User: The target is a DUF1902 domain-containing protein from Comamonas, possibly just one domain of it. Its site is a helical stretch with neighbouring loops, and the binder is a nanobody.

Target sequence: MFNGYRVGWPLWKTVARTGAPIRFRVLVHFDEESKTLWADSPDIDGLVVSGNNMDELRAAALSSANDLLDLELNTHKIHAQPDLGIDNNCVHA

Starting nanobody: QVQLQESGGGLVQAGGSLRLSCAAAGRIDSNYVVGWFRQAPGKEREFVGTMNWRDGSTYYADSVKGRFIISRDNAKNTVYLQMNSLKPEDTAVYYCAALEEGVLDSDDEAYWGQGTQVTVSS

This is the structural model for those sequences.
Amino acid sequence: MFNGYRVGWPLWKTVARTGAPIRFRVLVHFDEESKTLWADSPDIDGLVVSGNNMDELRAAALSSANDLLDLELNTHKIHAQPDLGIDNNCVHA
Amino acid sequence: QVQLQESGGGLVQAGGSLRLSCAAAGRIDSNYVVGWFRQAPGKEREFVGTMNWRDGSTYYADSVKGRFIISRDNAKNTVYLQMNSLKPEDTAVYYCAALEEGVLDSDDEAYWGQGTQVTVSS
Repeated sequence: MFNGYRVGWPLWKTVARTGAPIRFRVLVHFDEESKTLWADSPDIDGLVVSGNNMDELRAAALSSANDLLDLELNTHKIHAQPDLGIDNNCVHA
Repeated sequence: QVQLQESGGGLVQAGGSLRLSCAAAGRIDSNYVVGWFRQAPGKEREFVGTMNWRDGSTYYADSVKGRFIISRDNAKNTVYLQMNSLKPEDTAVYYCAALEEGVLDSDDEAYWGQGTQVTVSS
């Protein structure tokens, strides 16, 4: 199974600048007070998104990651791929 | 500090094999990743594959997966790229690069070799 090269691995910036797919972790959280989902990333500083469901979260995370990494790496070739993980803190409630 | 030197490039017929070497002068500790990249004339640099020195794990671009194998010889401080079932599309200058995990990630602090030419004729 293809796991992909991950943001934060050694050489990840060099790999990403070639346009090769680069994966980043997305941690999904549930806000019990507002009944909404939100997500952040241990791999990309400043990535914070919200949505009503996992599909919206994935799309928002992908868009935010591409924007943030394009800016950080001063390129337009970033091909980011979100890898959604379940946070043990209560994703499904 | 690490200095890298590629060797083993040359002319080979399609369907043939070639093994590239990347010799490191200086220490490569268990925290390094060594990677192979290539650049064909008129094209952007392309990712080929990496090896994590700590556990030997490898990762390959889809275009070479199953045909190229990265290996190492710790005693010789050398990383290899075995290229099998070569195609004309594999023609490029091949570069090796090395970067220490962690502290050196932030600004392209990778060490690079000078490159070795591989030409695959049909």

How do they meet?

Model: Every structure and outcome here is computed, and none is measured. Numbering is sequential along each chain, with no antibody scheme.

From the binder's framework, F37, F47 and W112 together cover target Y5, T14, V15, T18 and A20, while E44 forms a salt bridge with target K77. In the CDR loops, T50 and Y59 meet target Y5, V33 and E101 meet target P10, L99 rests on target L11, and D108 pairs with target R17. This design is the first incumbent, meaning the best so far, from which each variant is made.

User: Evaluate the effect of E101I, D108K and A110M together on affinity for the target.

Model: Predicted affinity decreases sharply. In the incumbent's CDR3, E101 lies against target P10, D108 pairs with target R17, and A110 grazes target L11. The variant cannot be placed reliably, so its contacts are unknown. Lysine facing arginine could be repulsive, but no single replacement can be blamed.

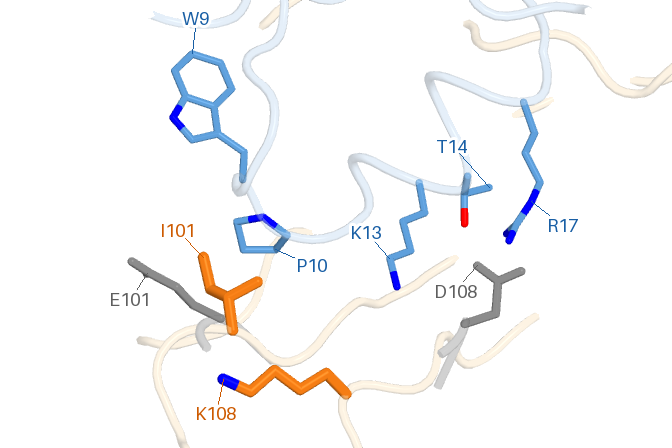
E101I and D108K overlaid on the earlier pose near target P10, K13 and R17, with old side chains gray, new ones orange and target residues blue. Here and below, any dashes link polar atoms that lie close in one sampled model; the text counts only contacts that most of the models share.

User: Does D108H weaken the interaction?

Model: Yes, it is predicted to weaken it. Mostly neutral histidine replaces the aspartate that pairs with target R17, and no dependable pose emerges. Losing negative charge beside that arginine is a plausible cause.

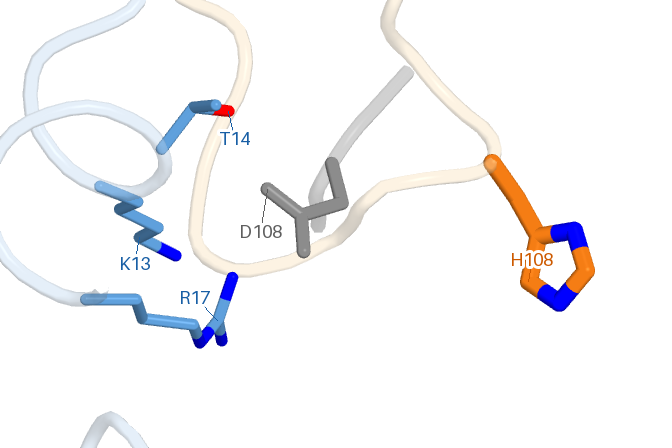
D108H overlaid on the earlier pose, with target K13, T14 and R17.

User: Relative to the incumbent, would A97M be expected to raise or lower binding?

Model: Neither; predicted binding is about unchanged. A97, at the base of CDR3, only brushes target L11. Methionine instead lies against target Y5, with the binder in a different pose, so this is an alternative arrangement with no evident advantage. A97 stays.

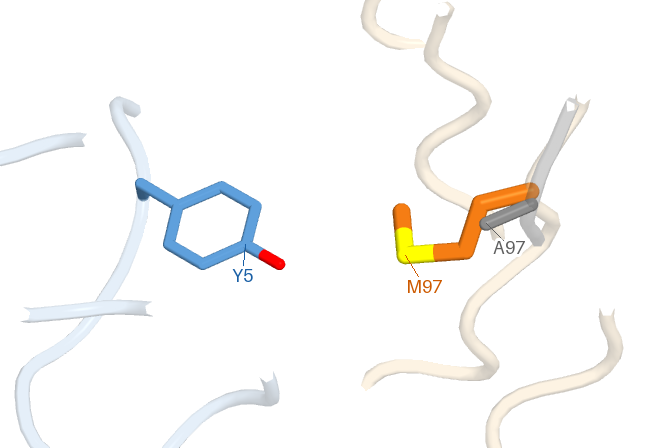
A97M beside target Y5, with the old binder overlaid on the new pose.

User: Would the Y59E variant bind less well than the incumbent?

Model: No, it is expected to bind about as well. Y59 in CDR2 touches target G4 and Y5 and hydrogen-bonds to the latter's backbone. Glutamate lacks that bond but lies against target Y5 and W9, suggesting that neither the ring nor the bond is essential. With no gain, Y59 stays.

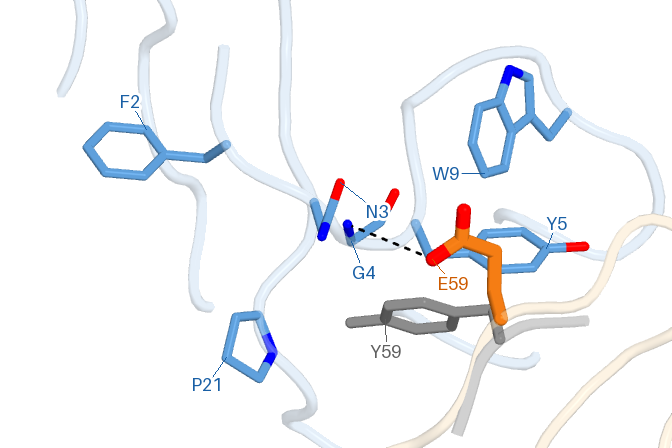
Y59E with target G4, Y5 and W9.

User: Tell me what you expect T50S to do to binding strength, if anything.

Model: The prediction is that it weakens it. T50 in CDR2 sits against target Y5, whereas the serine variant has no trustworthy pose. Serine keeps the hydroxyl but drops a methyl group, which may be what fits against the aromatic ring.

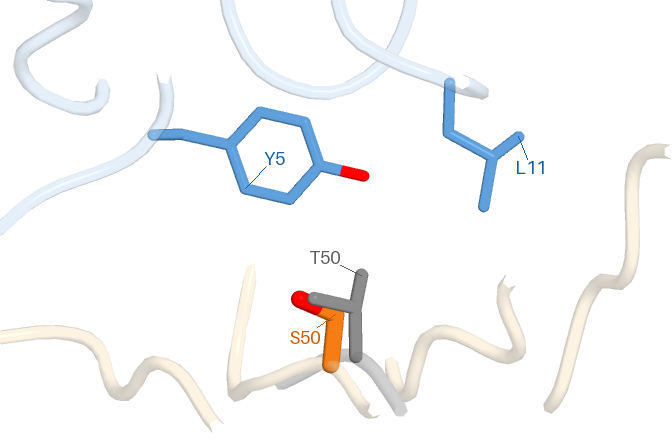
T50S with target Y5 and L11.

User: How would D108E change the interaction?

Model: It likely wouldn't, according to the prediction. The longer glutamate loses the salt bridge to target R17 and finds no lasting partner, while binder Y59 gains contact with target W9. Negative charge in this area may matter more than the exact pairing, or the new contact may compensate. D108 stays.

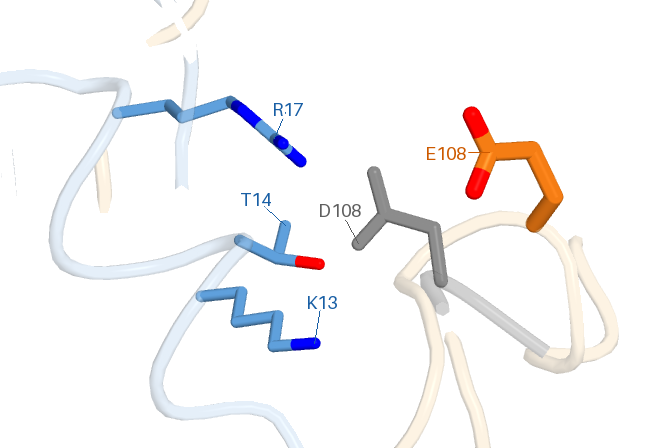
D108E with target K13, T14 and R17.

User: Evaluate the effect of D108Y on affinity.

Model: Computed affinity decreases. A bulky, neutral ring replaces the charged partner of target R17, and the binder's placement becomes uncertain. Together with histidine and glutamate, this points to a preference for an acid here.

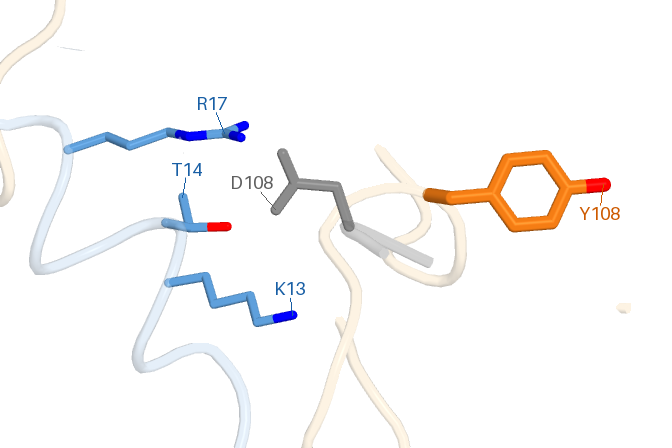
D108Y with target K13, T14 and R17.

User: Does combining Y59K, L99F and E100Y weaken the interaction?

Model: Yes, the modelled interaction is far weaker. In the incumbent, Y59 meets target G4 and Y5, L99 in CDR3 rests on target L11, and neighbouring E100 has no stable contact. The variant has no reliable pose. Phenylalanine might crowd target L11, and the added net positive charge might suit this basic site poorly, but these effects cannot be separated.

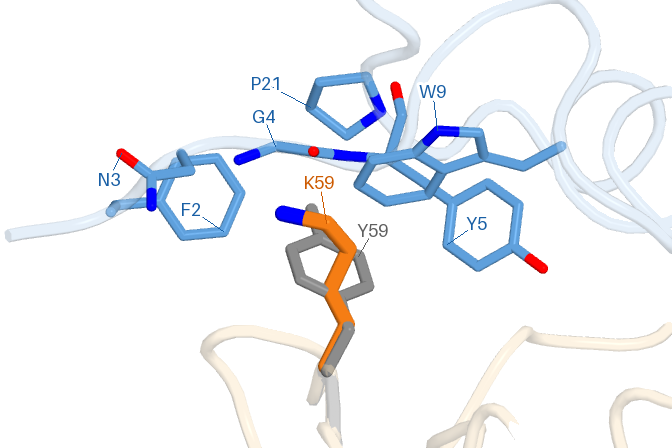
Y59K overlaid on the earlier pose, with target G4, Y5 and W9.

User: Relative to the incumbent, would G35L, Y59F and D108Q together raise or lower binding?

Model: Lower it, and by a large predicted margin. G35 in CDR1 just reaches target L11, and leucine adds bulk there. Phenylalanine lacks the hydroxyl that probably bonds to the backbone of target Y5, and glutamine removes the charge facing target R17. Without a credible pose, any of these could contribute.

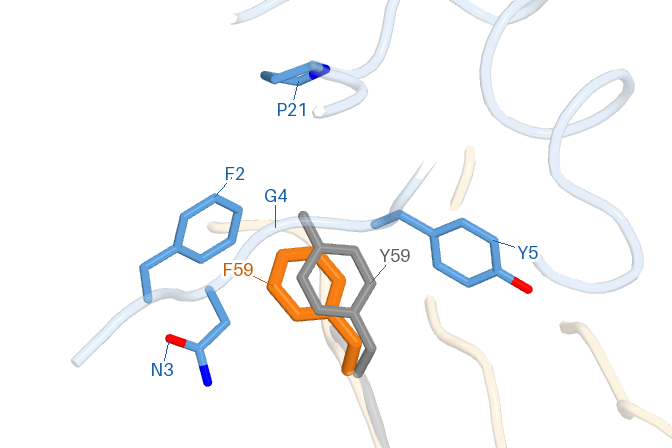
Y59F overlaid on the earlier pose, with target G4, Y5 and P21.

User: Would the variant with G35D, Y59V and E100D bind less well than the incumbent?

Model: Yes, far less well in the prediction. Aspartate brings charge to where glycine skims hydrophobic target L11, valine shortens the side chain meeting target G4 and Y5, and E100 has no regular contact to lose. Burying a charge could be costly, but the new contacts are unresolved and the replacements come together.

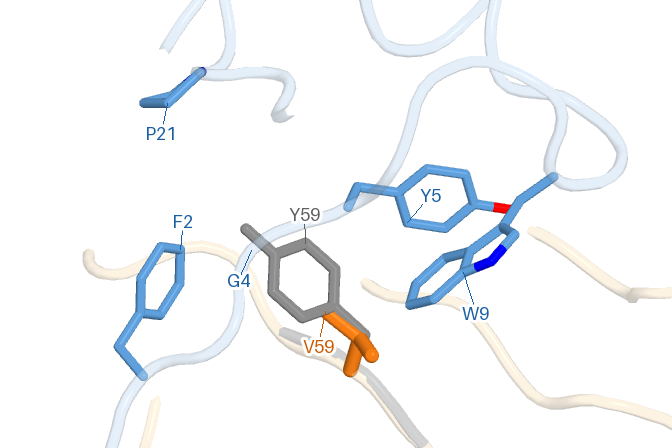
Y59V overlaid on the earlier pose, with target G4, Y5 and W9.

User: What would you expect D108S to do to binding strength, if anything?

Model: I would expect it to weaken it. Serine cannot form the salt bridge with target R17, and no convincing pose results. A small neutral residue falls short as the larger ones do, so lost charge is a likelier explanation than crowding.

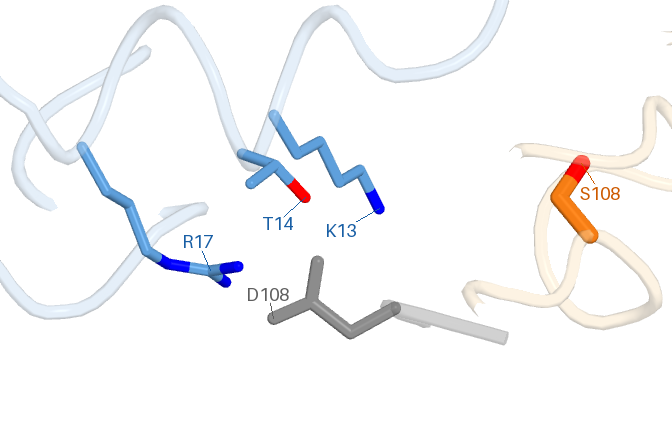
D108S overlaid on the earlier pose, with target K13, T14 and R17.

User: How would E101Y change the interaction?

Model: No real change is predicted. Tyrosine rests on target P10 just as glutamate does, which suggests that this contact does not require a charge. The incumbent is retained.

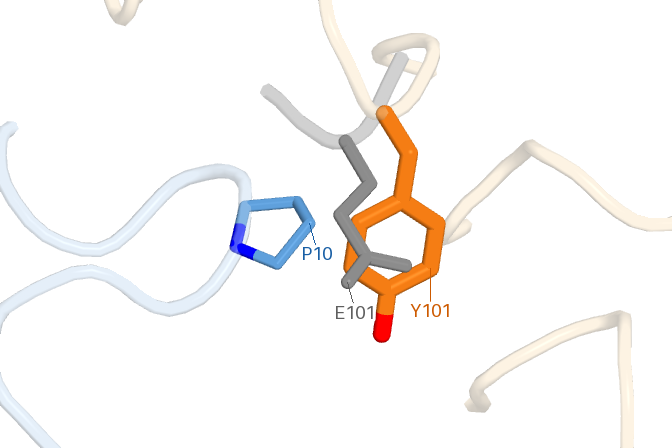
E101Y with target P10.

User: Evaluate the effect of V33I on affinity.

Model: Predicted affinity decreases. V33 in CDR1 lies against target P10, while the isoleucine variant cannot be positioned with confidence. Both residues are hydrophobic and branched, so the extra carbon may simply be too much for a snug space.

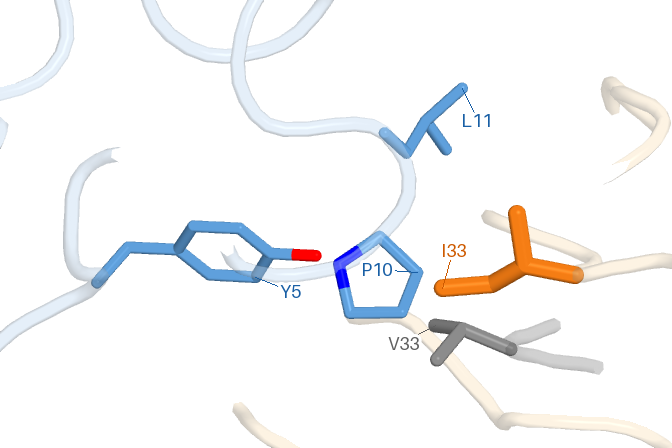
V33I with target Y5, P10 and L11.

User: Does G35Y weaken the interaction?

Model: Yes, it is predicted to weaken it greatly. Glycine makes only glancing contact with target L11, and tyrosine leaves no reliable pose. Having no side chain may leave room for that leucine, a reading that also fits the combinations containing G35L and G35D.

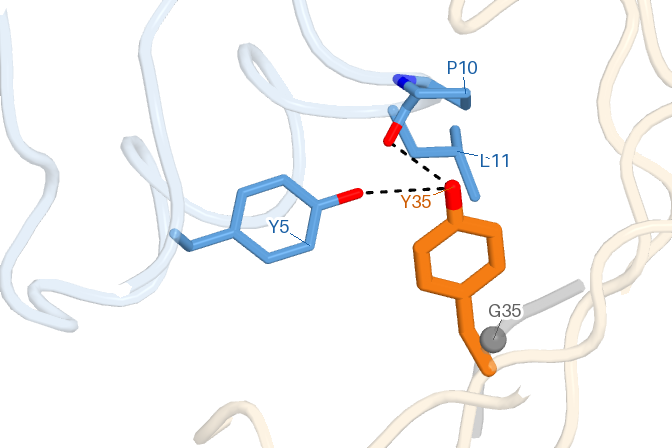
G35Y with target Y5, P10 and L11.

User: Relative to the incumbent, would A110V be expected to raise or lower binding?

Model: Raise it, by the prediction. Alanine scarcely reaches target L11, whereas valine packs against it, and binder D107 gains a salt bridge with target R17. A modestly larger hydrophobic side chain seems to fill a gap. The longer methionine appears only in a combination, so its own effect is unknown. A110V is carried forward in the new incumbent.

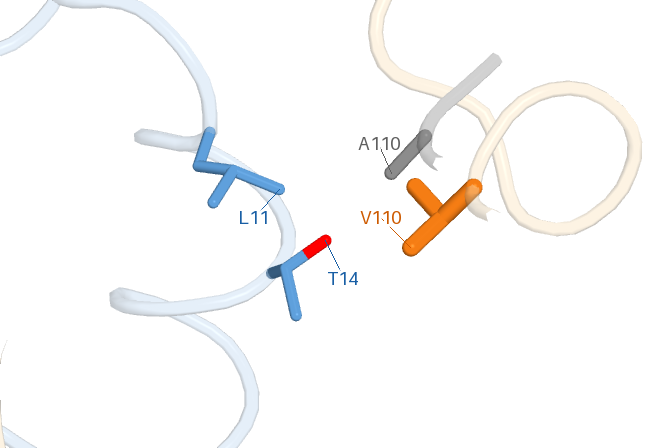
A110V with target L11 and T14.

User: Would the variant with G35D, N52T and Y59K bind less well than this incumbent?

Model: Yes, it is expected to bind far less well. In the incumbent, G35 grazes target L11, N52 in CDR2 has no persistent contact, and Y59 touches target G4, Y5 and W9, keeping its backbone hydrogen bond. The variant's pose is uncertain. Every variant replacing G35 fares much worse, which makes G35D a suspect without isolating it.

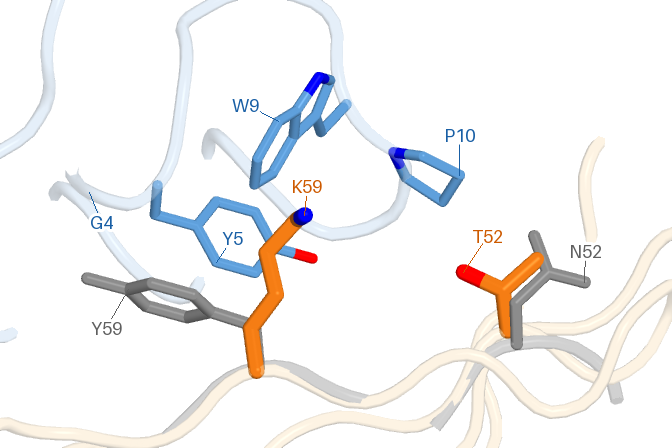
Y59K and N52T overlaid on the earlier pose, with target G4, Y5, W9 and P10.

User: Tell me what you expect E101I alone to do to binding strength.

Model: It is predicted to strengthen it. Isoleucine keeps the contact with target P10, and binder F37 gains one with target L11. A branched aliphatic side chain may fit the proline ring better than glutamate or tyrosine does. E101I joins A110V in the incumbent. Its earlier poor showing alongside D108K and A110M probably reflects those companions, although the background now differs.

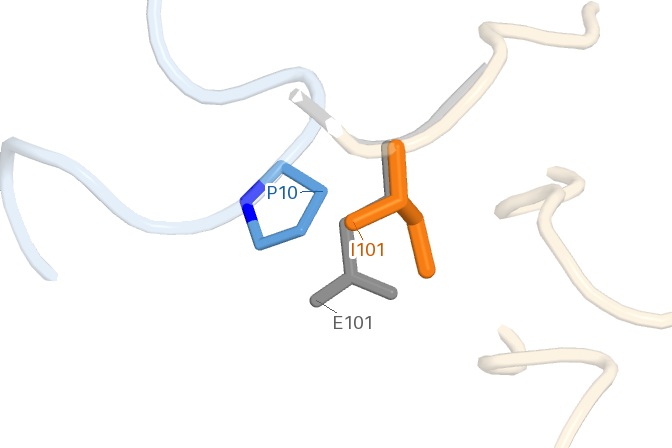
E101I with target P10.

User: How would I28L, W53L and L104D together change the interaction?

Model: They would strengthen it, as modelled. Binder positions 28 in CDR1 and 53 in CDR2 have no lasting target contact before or after. Nor does L104 in CDR3, but aspartate there forms a salt bridge with target K13. Binder D105 also gains hydrogen bonds to the side chain and backbone of target T14.

In exchange, binder V33 loses contact with target L11, the backbone of D105 loses a hydrogen bond to target K13, and D107 parts from target R17. The new charge pair is an appealing explanation, but no variant isolates it. All three replacements enter the incumbent.

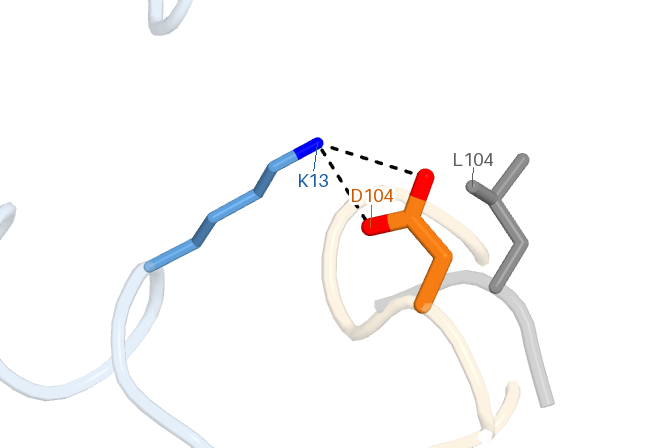
L104D with target K13.

User: Evaluate the effect of S30N, S106T and E109S together on affinity.

Model: There is no discernible effect on predicted affinity. Binder positions 30 in CDR1 and 109 in CDR3 hold no steady contact in either form. S106 touches target K13 and threonine does not, so that contact appears dispensable in this combination. These replacements are not kept.

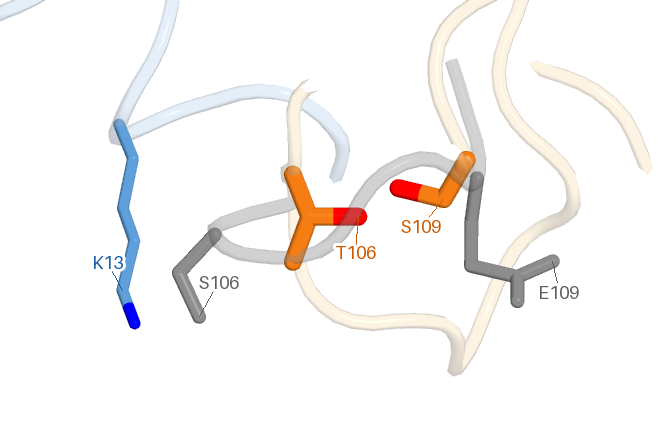
S106T and E109S with target K13.

User: Which design is best overall?

Model: The incumbent, carrying I28L, W53L, E101I, L104D and A110V. It is predicted to bind far better than the start, with moderate confidence in its modelled interface.

Final sequence: QVQLQESGGGLVQAGGSLRLSCAAAGRLDSNYVVGWFRQAPGKEREFVGTMNLRDGSTYYADSVKGRFIISRDNAKNTVYLQMNSLKPEDTAVYYCAALEIGVDDSDDEVYWGQGTQVTVSS

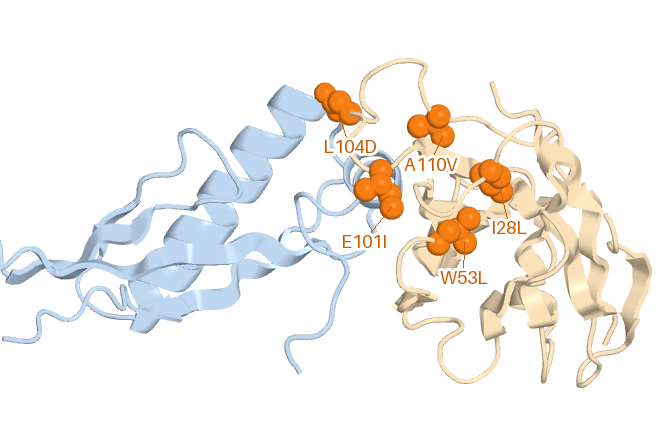
The whole final complex, with the target pale blue, the binder pale orange and side chains that differ from the start as orange spheres.

User: What does this target want from a binder?

Model: The predictions favor closely fitted aliphatic side chains around target P10 and L11: binder V33 and I101 on the proline, and L99 and V110 on the leucine. The framework aromatics F37, F47 and W112 cover the helical face, and E44 pairs with target K77, though no variant tests them. Binder T50 and Y59 meet target Y5, with glutamate tolerated at 59.

They also favor an acidic CDR3 near target K13 and R17. Binder D104 pairs with the lysine, and D105 hydrogen-bonds to target K13 and T14. Position 108 prefers aspartate or glutamate in the starting background, even though its salt bridge is not among the final contacts.

The changes to avoid are replacing binder G35, enlarging V33, trimming T50 to serine and removing the negative charge at 108.